# A minibinder on a MarR family regulator

We start with a helical minibinder of 94 residues that lies against a MarR family transcriptional regulator from Enterobacterales. Every structure and every effect on binding here is a computed prediction, plausible perhaps, but not measured.

Here is the target: MTITNTEFNVLKVMSEKDIDWSWMILDRSLAMKNIPGFGNVANIVTSLVNQGMVDVVHNDNPQRPRYRVSAKGKQLLGRMENNASC

And here is the starting design: SLQEKINRIALKHMKKMIDILKKAQKEGGKFDAKVAKEADKHLNEIKKFEVFHGTFIRQYEKLVAKPGVTLKEVIQFVEGRYDDLIFFRKLANQ

The binder makes most of its contact through helices 3 and 4. On helix 3, T55 hydrogen-bonds to target D27 and to the target backbone from G39 to V41, while F56 rests on target W23 and M24. Helix 4 runs from the target loop around Q63 and R64, across target M24 and I25, to target M32. Helix 1 joins in through Q3 and N7.

Each round mutates the current lead, the best design so far, which at first is the starting design.

## Around the target's G39 loop, S22 and A31

Round 1 is R58→G. With this mutation applied, predicted binding to the target is about the same. Binder R58, on helix 3, hydrogen-bonds to the backbone of target G39, and glycine holds no lasting contact there. Elsewhere, binder D83 gains a salt bridge with target R64. Either the old hydrogen bond is worth little or the new bridge makes up for it. A tie leaves the current lead in place.

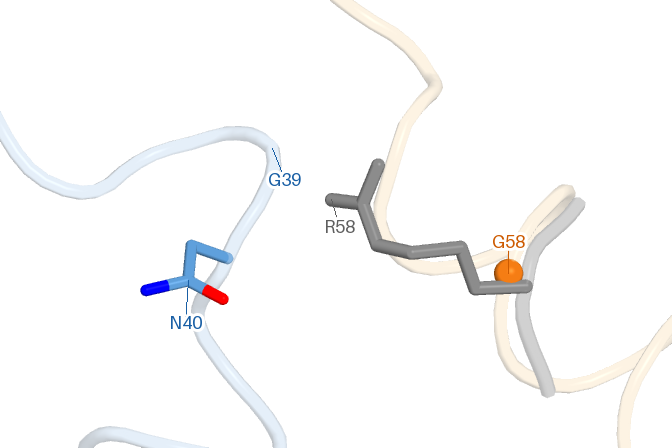
R58→G beside target G39 and N40, with the old side chain in gray, the new one in orange and target residues in blue. Dashes in these pictures mark polar contacts in a single prediction; some don't hold up in repeat predictions, and the text doesn't count them.

Round 2 tries F56→I + D84→E + F87→W. There is reason to expect that these mutations make binding much weaker. In the current lead, F56 covers target W23 and M24, and F87 lies on target I25. Binder D84 hydrogen-bonds to target S22, sits against target M24 and I25, and forms salt bridges with target R64 and R66. The variant cannot be placed reliably. Glutamate keeps the charge but adds length, so fit may be the problem, though either aromatic substitution could also be responsible.

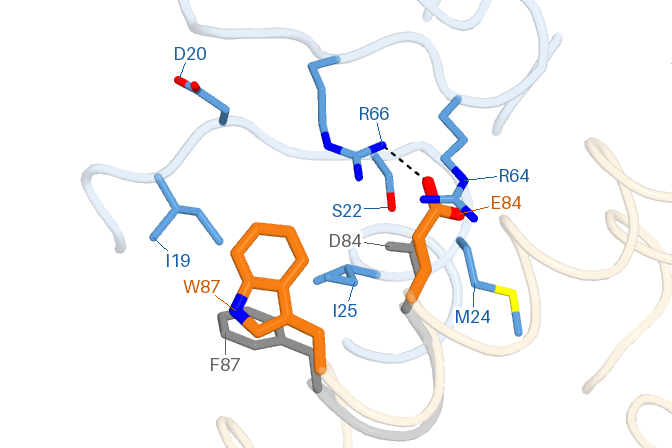
D84→E and F87→W with target residues including S22, M24, I25, R64 and R66.

Round 3 brings Q3→E + V51→G + R58→K. Seemingly, this variant's computed affinity matches that of the current lead. Binder Q3 hydrogen-bonds to the backbone of target A31 and M32, whereas glutamate pairs with target R28, and binder N7 loses its hydrogen bond to that arginine. On helix 3, K58 keeps the bond to target G39, position 51 stays marginal, and F52 comes off target F38. The gains and losses apparently cancel.

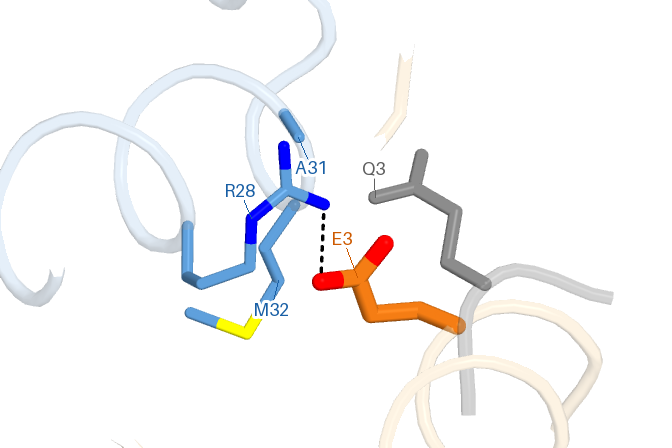
Q3→E with target R28, A31 and M32.

Round 4 is Q3→N alone. In this model, it appears to leave the binder no better or worse at binding. The shorter amide still rests on target A31 and bonds to its backbone, but no longer bonds to target M32. That bond therefore looks dispensable.

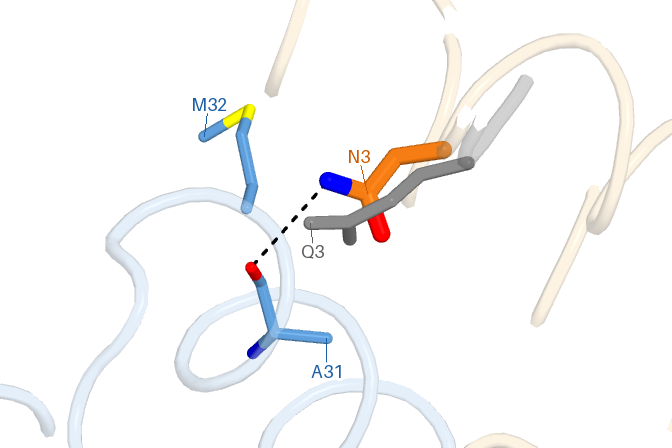
Q3→N beside target A31 and M32.

Round 5 is D84→H. Should the binder carry this mutation, its affinity is predicted to fall sharply. The aspartate offers a compact negative charge to target R64 and R66 and accepts a hydrogen bond from target S22. Histidine is bulkier and mostly neutral, and no dependable bound structure emerges with it. Because this is a single mutation, we can assign the loss to position 84, probably through charge, shape or both.

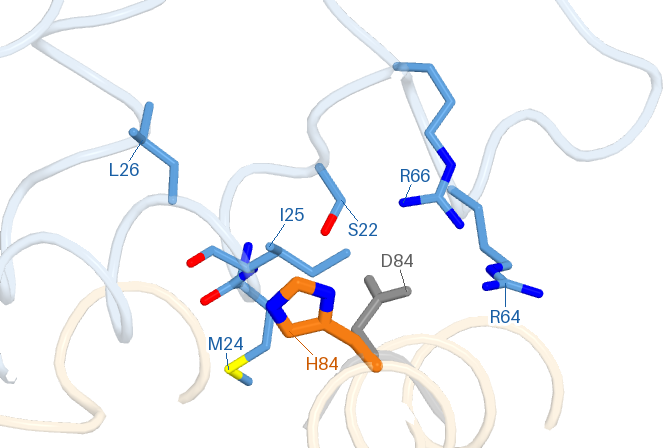
D84→H, overlaid on the earlier design's pose, with target S22, M24, I25, R64 and R66.

Round 6 returns to helix 3 with R58→Q. With glutamine in place, modelled binding is essentially maintained. The hydrogen bond to the backbone of target G39 fades to a glancing touch. Together with the glycine result, this suggests that the interface depends little on binder R58.

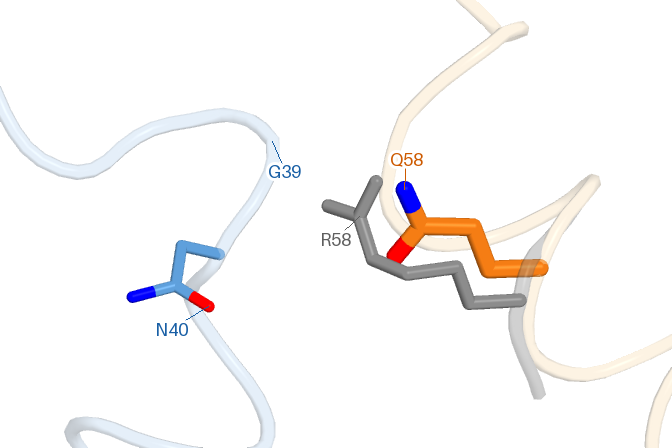
R58→Q near target G39 and N40.

## Helix 4 and the target's Q63 loop

Round 7 combines L63→F + D84→L + F88→P. We have reason to expect far weaker binding. Binder L63 only grazes target Q63, but F88 spreads over target R28, S29 and M32. The variant's position is uncertain, so we reason from chemistry. Leucine cannot make the salt bridges of binder D84, while proline removes an aromatic surface and tends to disrupt a helix. Either could be costly.

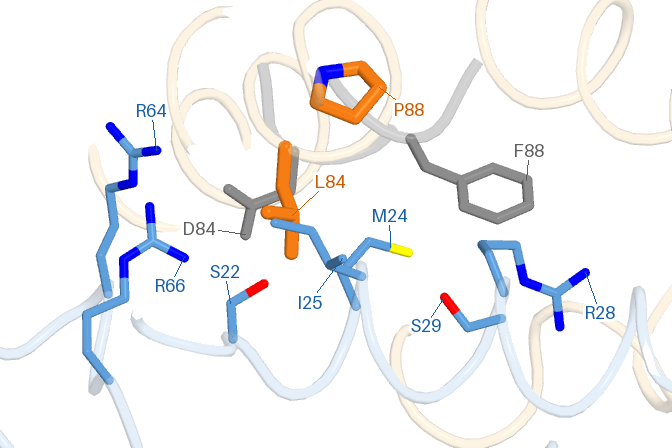
D84→L and F88→P, overlaid on the earlier design's pose, with target S22, R28, S29, R64 and R66.

Round 8 is L63→E + G80→Q + L85→E. The computed affinity seems much lower than the current lead's. Before mutation, binder L63 and G80 brush target Q63 and R64 respectively, and binder L85 leans on target R28. Afterwards we have no trustworthy complex. You might think an acid would suit a site near arginine, but L85 may be valued for its nonpolar surface, and glutamine may crowd the space that glycine leaves. This round cannot separate those ideas.

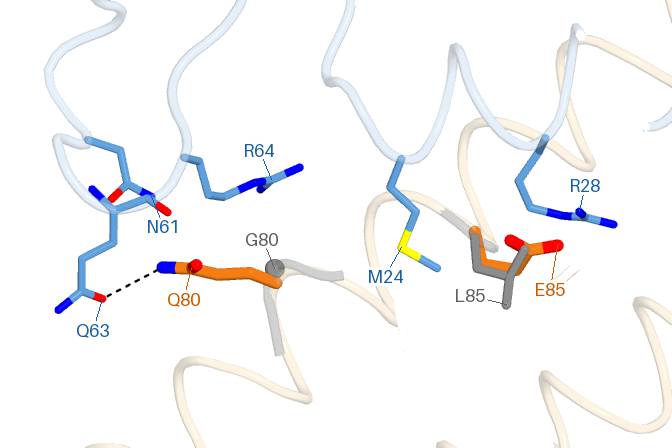
L85→E and G80→Q with target M24, R28, N61, Q63 and R64.

Round 9 tests H53→F + R58→K + Q76→K. As modelled, the binder appears to bind about as well as before. Each new side chain inherits the old contact: F53 against target R28, K58 bonded to the backbone of target G39, and K76 against target Q63. Binder Q3 meanwhile trades its contacts with target A31 and M32 for a hydrogen bond to target R28. We carry none of this forward.

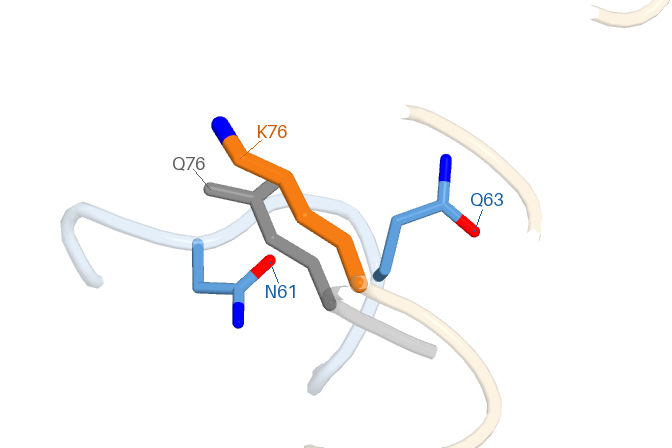
Q76→K beside target N61 and Q63.

## The edges at target F38 and I25

Round 10 is F52→I + L91→S + A92→V. Should the binder carry all three, its affinity is expected to fall. Binder F52 lies on target F38 and hydrogen-bonds through its backbone to target R28. Near the end of helix 4, L91 skims target I25 and A92 meets target M32. The variant finds no convincing placement. Isoleucine and valine branch close to the backbone, which can be awkward in helices, and serine removes nonpolar bulk, so each is a possible cause.

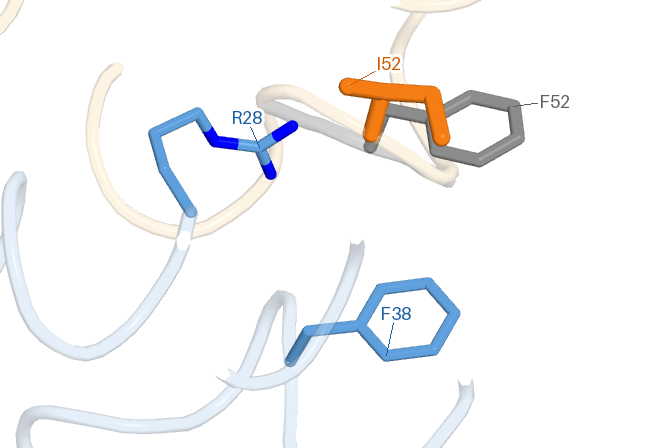
F52→I with target R28 and F38.

Round 11 isolates L91→S. With only this mutation applied, predicted binding is reduced. Leucine hardly reaches target I25, yet with serine the bound arrangement becomes uncertain, so the contacts do not explain the result. Perhaps leucine helps stabilize the end of helix 4. This mutation alone could account for the previous round's loss, although that does not clear its companions.

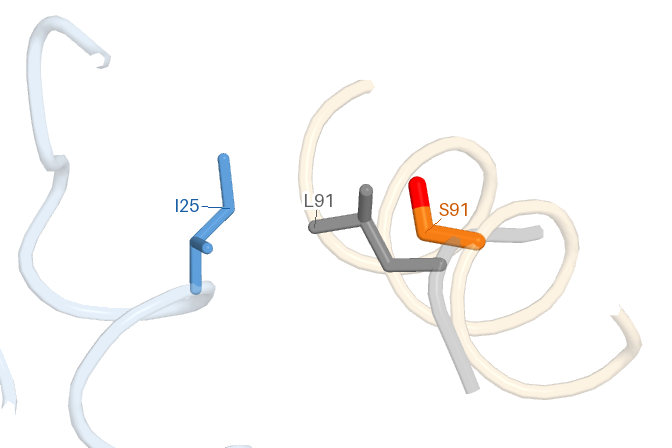
L91→S near target I25.

Round 12 tries N7→D + F52→Y + V74→L. We can expect binding to be neither stronger nor weaker. At binder position 7, a hydrogen bond to target R28 becomes a salt bridge. Binder Y52 stays on target F38 but lacks the backbone bond to R28, and position 74 has no consistent target contact either way.

The surroundings shift too. Binder L85 gains target M24, and Q3 exchanges its bond to target M32 for one to R28. However, binder H53 leaves that arginine, binder R89 brings a positive charge near it, and T55 loses its backbone-to-backbone bond with target G39. These changes may offset one another, and the current lead stays.

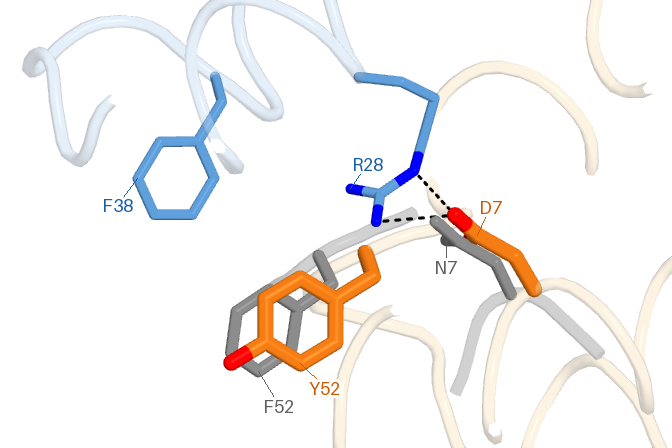
F52→Y and N7→D with target R28 and F38.

## Around target W23, R64 and R28

Round 13 is L63→Y + Q76→L + F77→N. This variant's predicted affinity is lower than that of the current lead. Binder Q76 rests on target Q63, which binder L63 just reaches, and F77 sits against target W23. The new contacts cannot be read with confidence. A small polar asparagine is a poor substitute for a ring against tryptophan, making it a plausible culprit, though it is not tested alone.

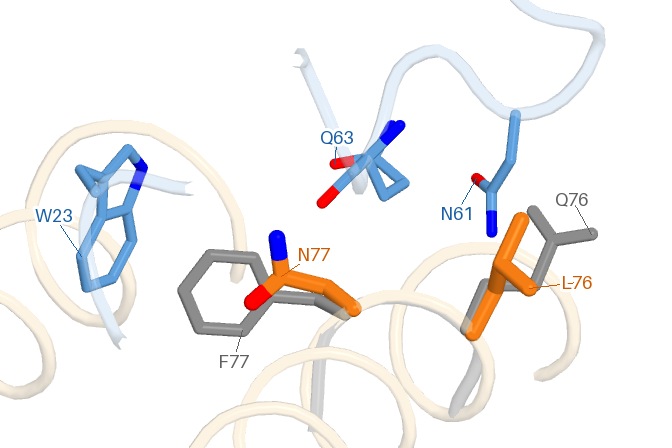
F77→N and Q76→L, overlaid on the earlier design's pose, with target W23, N61 and Q63.

Round 14 combines N7→S + R58→V + D84→H. In this model, they appear to leave the binder far worse at binding. Binder N7 and R58 originally hydrogen-bond to target R28 and G39, and the variant has no well-defined place on the target. We have seen D84→H cause a large loss by itself, presumably by giving up the pairing with target R64 and R66. The other mutations do not rescue it.

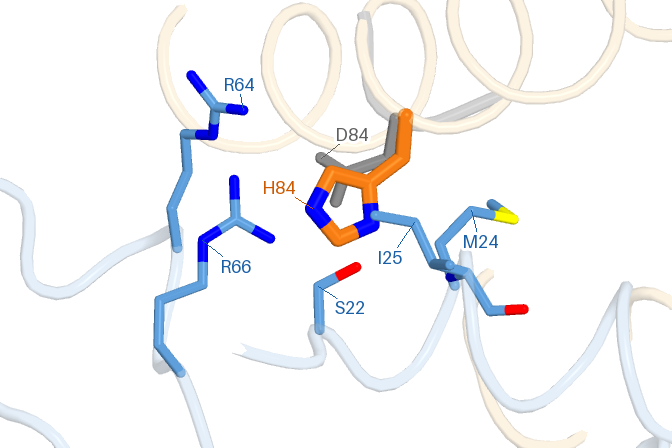
D84→H, laid onto the earlier design's pose, among target S22, M24, I25, R64 and R66.

Round 15 is Q76→N. Should the binder carry it, its computed affinity will hold roughly steady. Glutamine lies against target Q63, while the shorter asparagine only brushes target Q63 and R64. Close packing at this spot seems to contribute little.

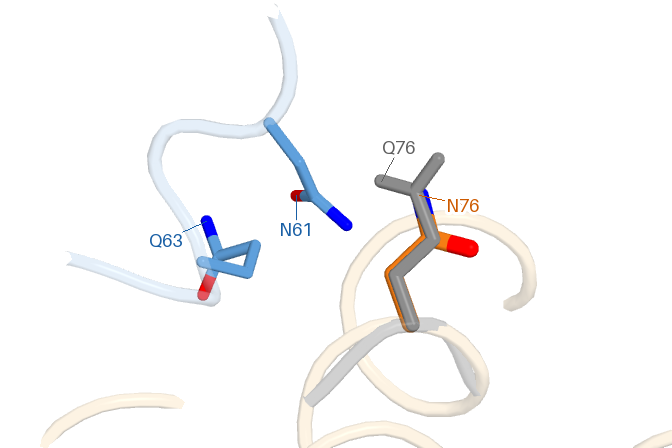
Q76→N next to target N61 and Q63.

Round 16 brings F52→Y + L85→F + L91→F. With these applied, binding is predicted to weaken. In the current lead, F52 meets target F38, L85 meets target R28, and L91 lightly touches target I25. All three side chains grow, and the complex is no longer reliably modelled. Tyrosine was tolerated in round 12, which points tentatively to crowding from the new rings on helix 4.

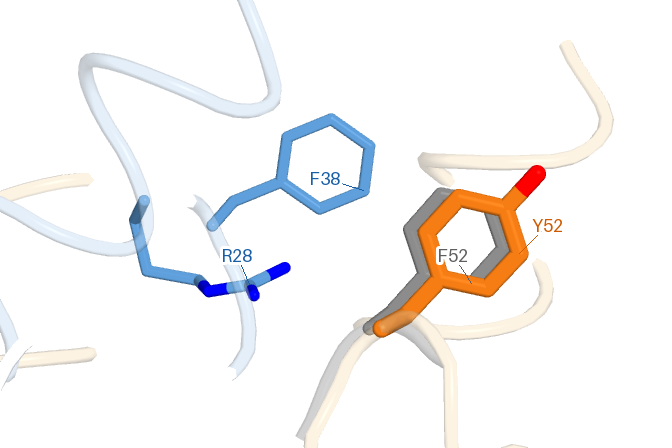
F52→Y beside target R28 and F38.

Round 17 is V51→A + H53→F + R81→Q. There is reason to expect that these mutations make binding much stronger. Binder R81 lies against target W23, M24 and R64 and bonds to the backbone of target Q63, but it also holds a positive charge close to R64. Neutral glutamine keeps just the M24 contact. Binder F53 retains histidine's contact with target R28 and adds target M24, which binder L85 now reaches too. Binder A51 remains peripheral.

Some contacts go: the hydrogen bonds from binder Q3 to target M32 and from binder N7 to target R28, and the packing of T55 on target A42. Less charge repulsion and better nonpolar cover of target M24 may outweigh them. H53→F was part of a tie in round 9, where it did not pack against M24, but no mutation here is isolated, so the credit is shared. This variant becomes the current lead.

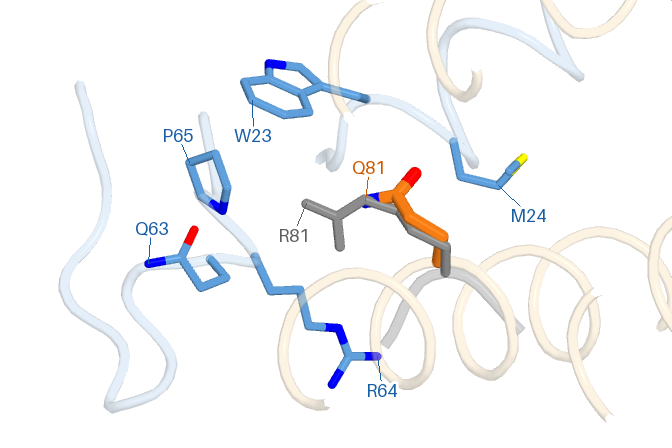
R81→Q with target W23, M24, Q63, R64 and P65.

Round 18 adds N7→D to that design. Seemingly, the variant's modelled affinity is higher than the current lead's. In this background the asparagine scarcely reaches target R28, whereas aspartate forms a salt bridge with it. Binder T55 engages target D27 more closely, and F87 gains target I19. Hydrogen bonds involving backbone are lost between binder Q3 and target A31, binder F52 and target R28, and binder T55 and target G39.

Charge pairing is a likely reason for the gain. The same bridge formed in round 12 without a net benefit, so its value apparently depends on the accompanying mutations. We keep N7→D.

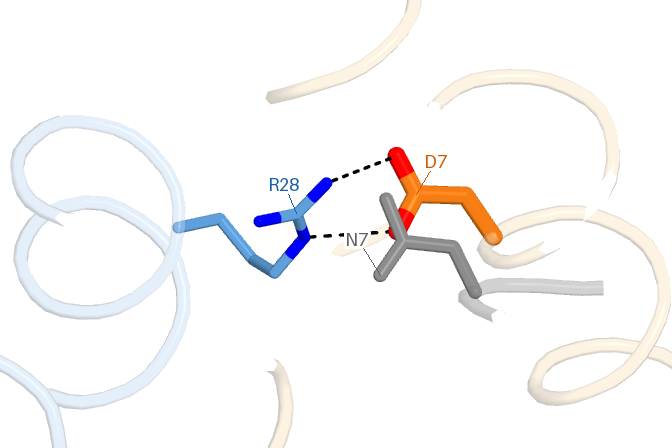
N7→D with target R28.

## What this target wants from a binder

The best design overall carries N7→D + V51→A + H53→F + R81→Q. It is predicted to bind far better than the start, with a confidently modelled interface.

Its sequence is: SLQEKIDRIALKHMKKMIDILKKAQKEGGKFDAKVAKEADKHLNEIKKFEAFFGTFIRQYEKLVAKPGVTLKEVIQFVEGQYDDLIFFRKLANQ

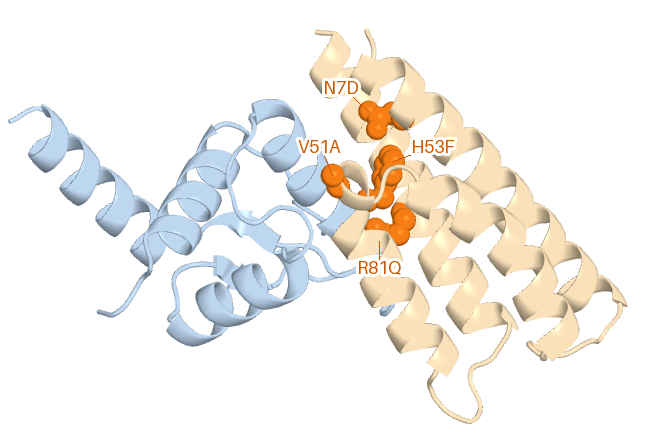
The whole final complex, with the target in pale blue, the binder in pale orange and side chains that differ from the start as orange spheres.

The predictions favor a binder that suits the target's arginines. That means aspartate at binder position 84, facing target S22 and R64, and, in the final background, aspartate at 7, facing target R28. They also favor neutral glutamine at 81 together with phenylalanine at 53, both against target M24, in a combination that includes alanine at 51.

Around these, the favored design keeps nonpolar cover: binder F56 and L85 on target M24, F77 on target W23, F87 on target I25, and F88 across target R28 and M32. The support for these comes from contacts and combined mutations. Binder T55 supplies hydrogen bonds to target D27 and the G39 loop, though it is never varied. Leucine is preferred over serine at binder position 91, while positions 3, 58 and 76 tolerate the single substitutions tried.

Above all, the predictions argue against replacing binder D84. More tentatively, they discourage a positive charge at binder position 81 beside target R64, proline within helix 4, and swapping that helix's nonpolar contact residues for polar or bulkier ones.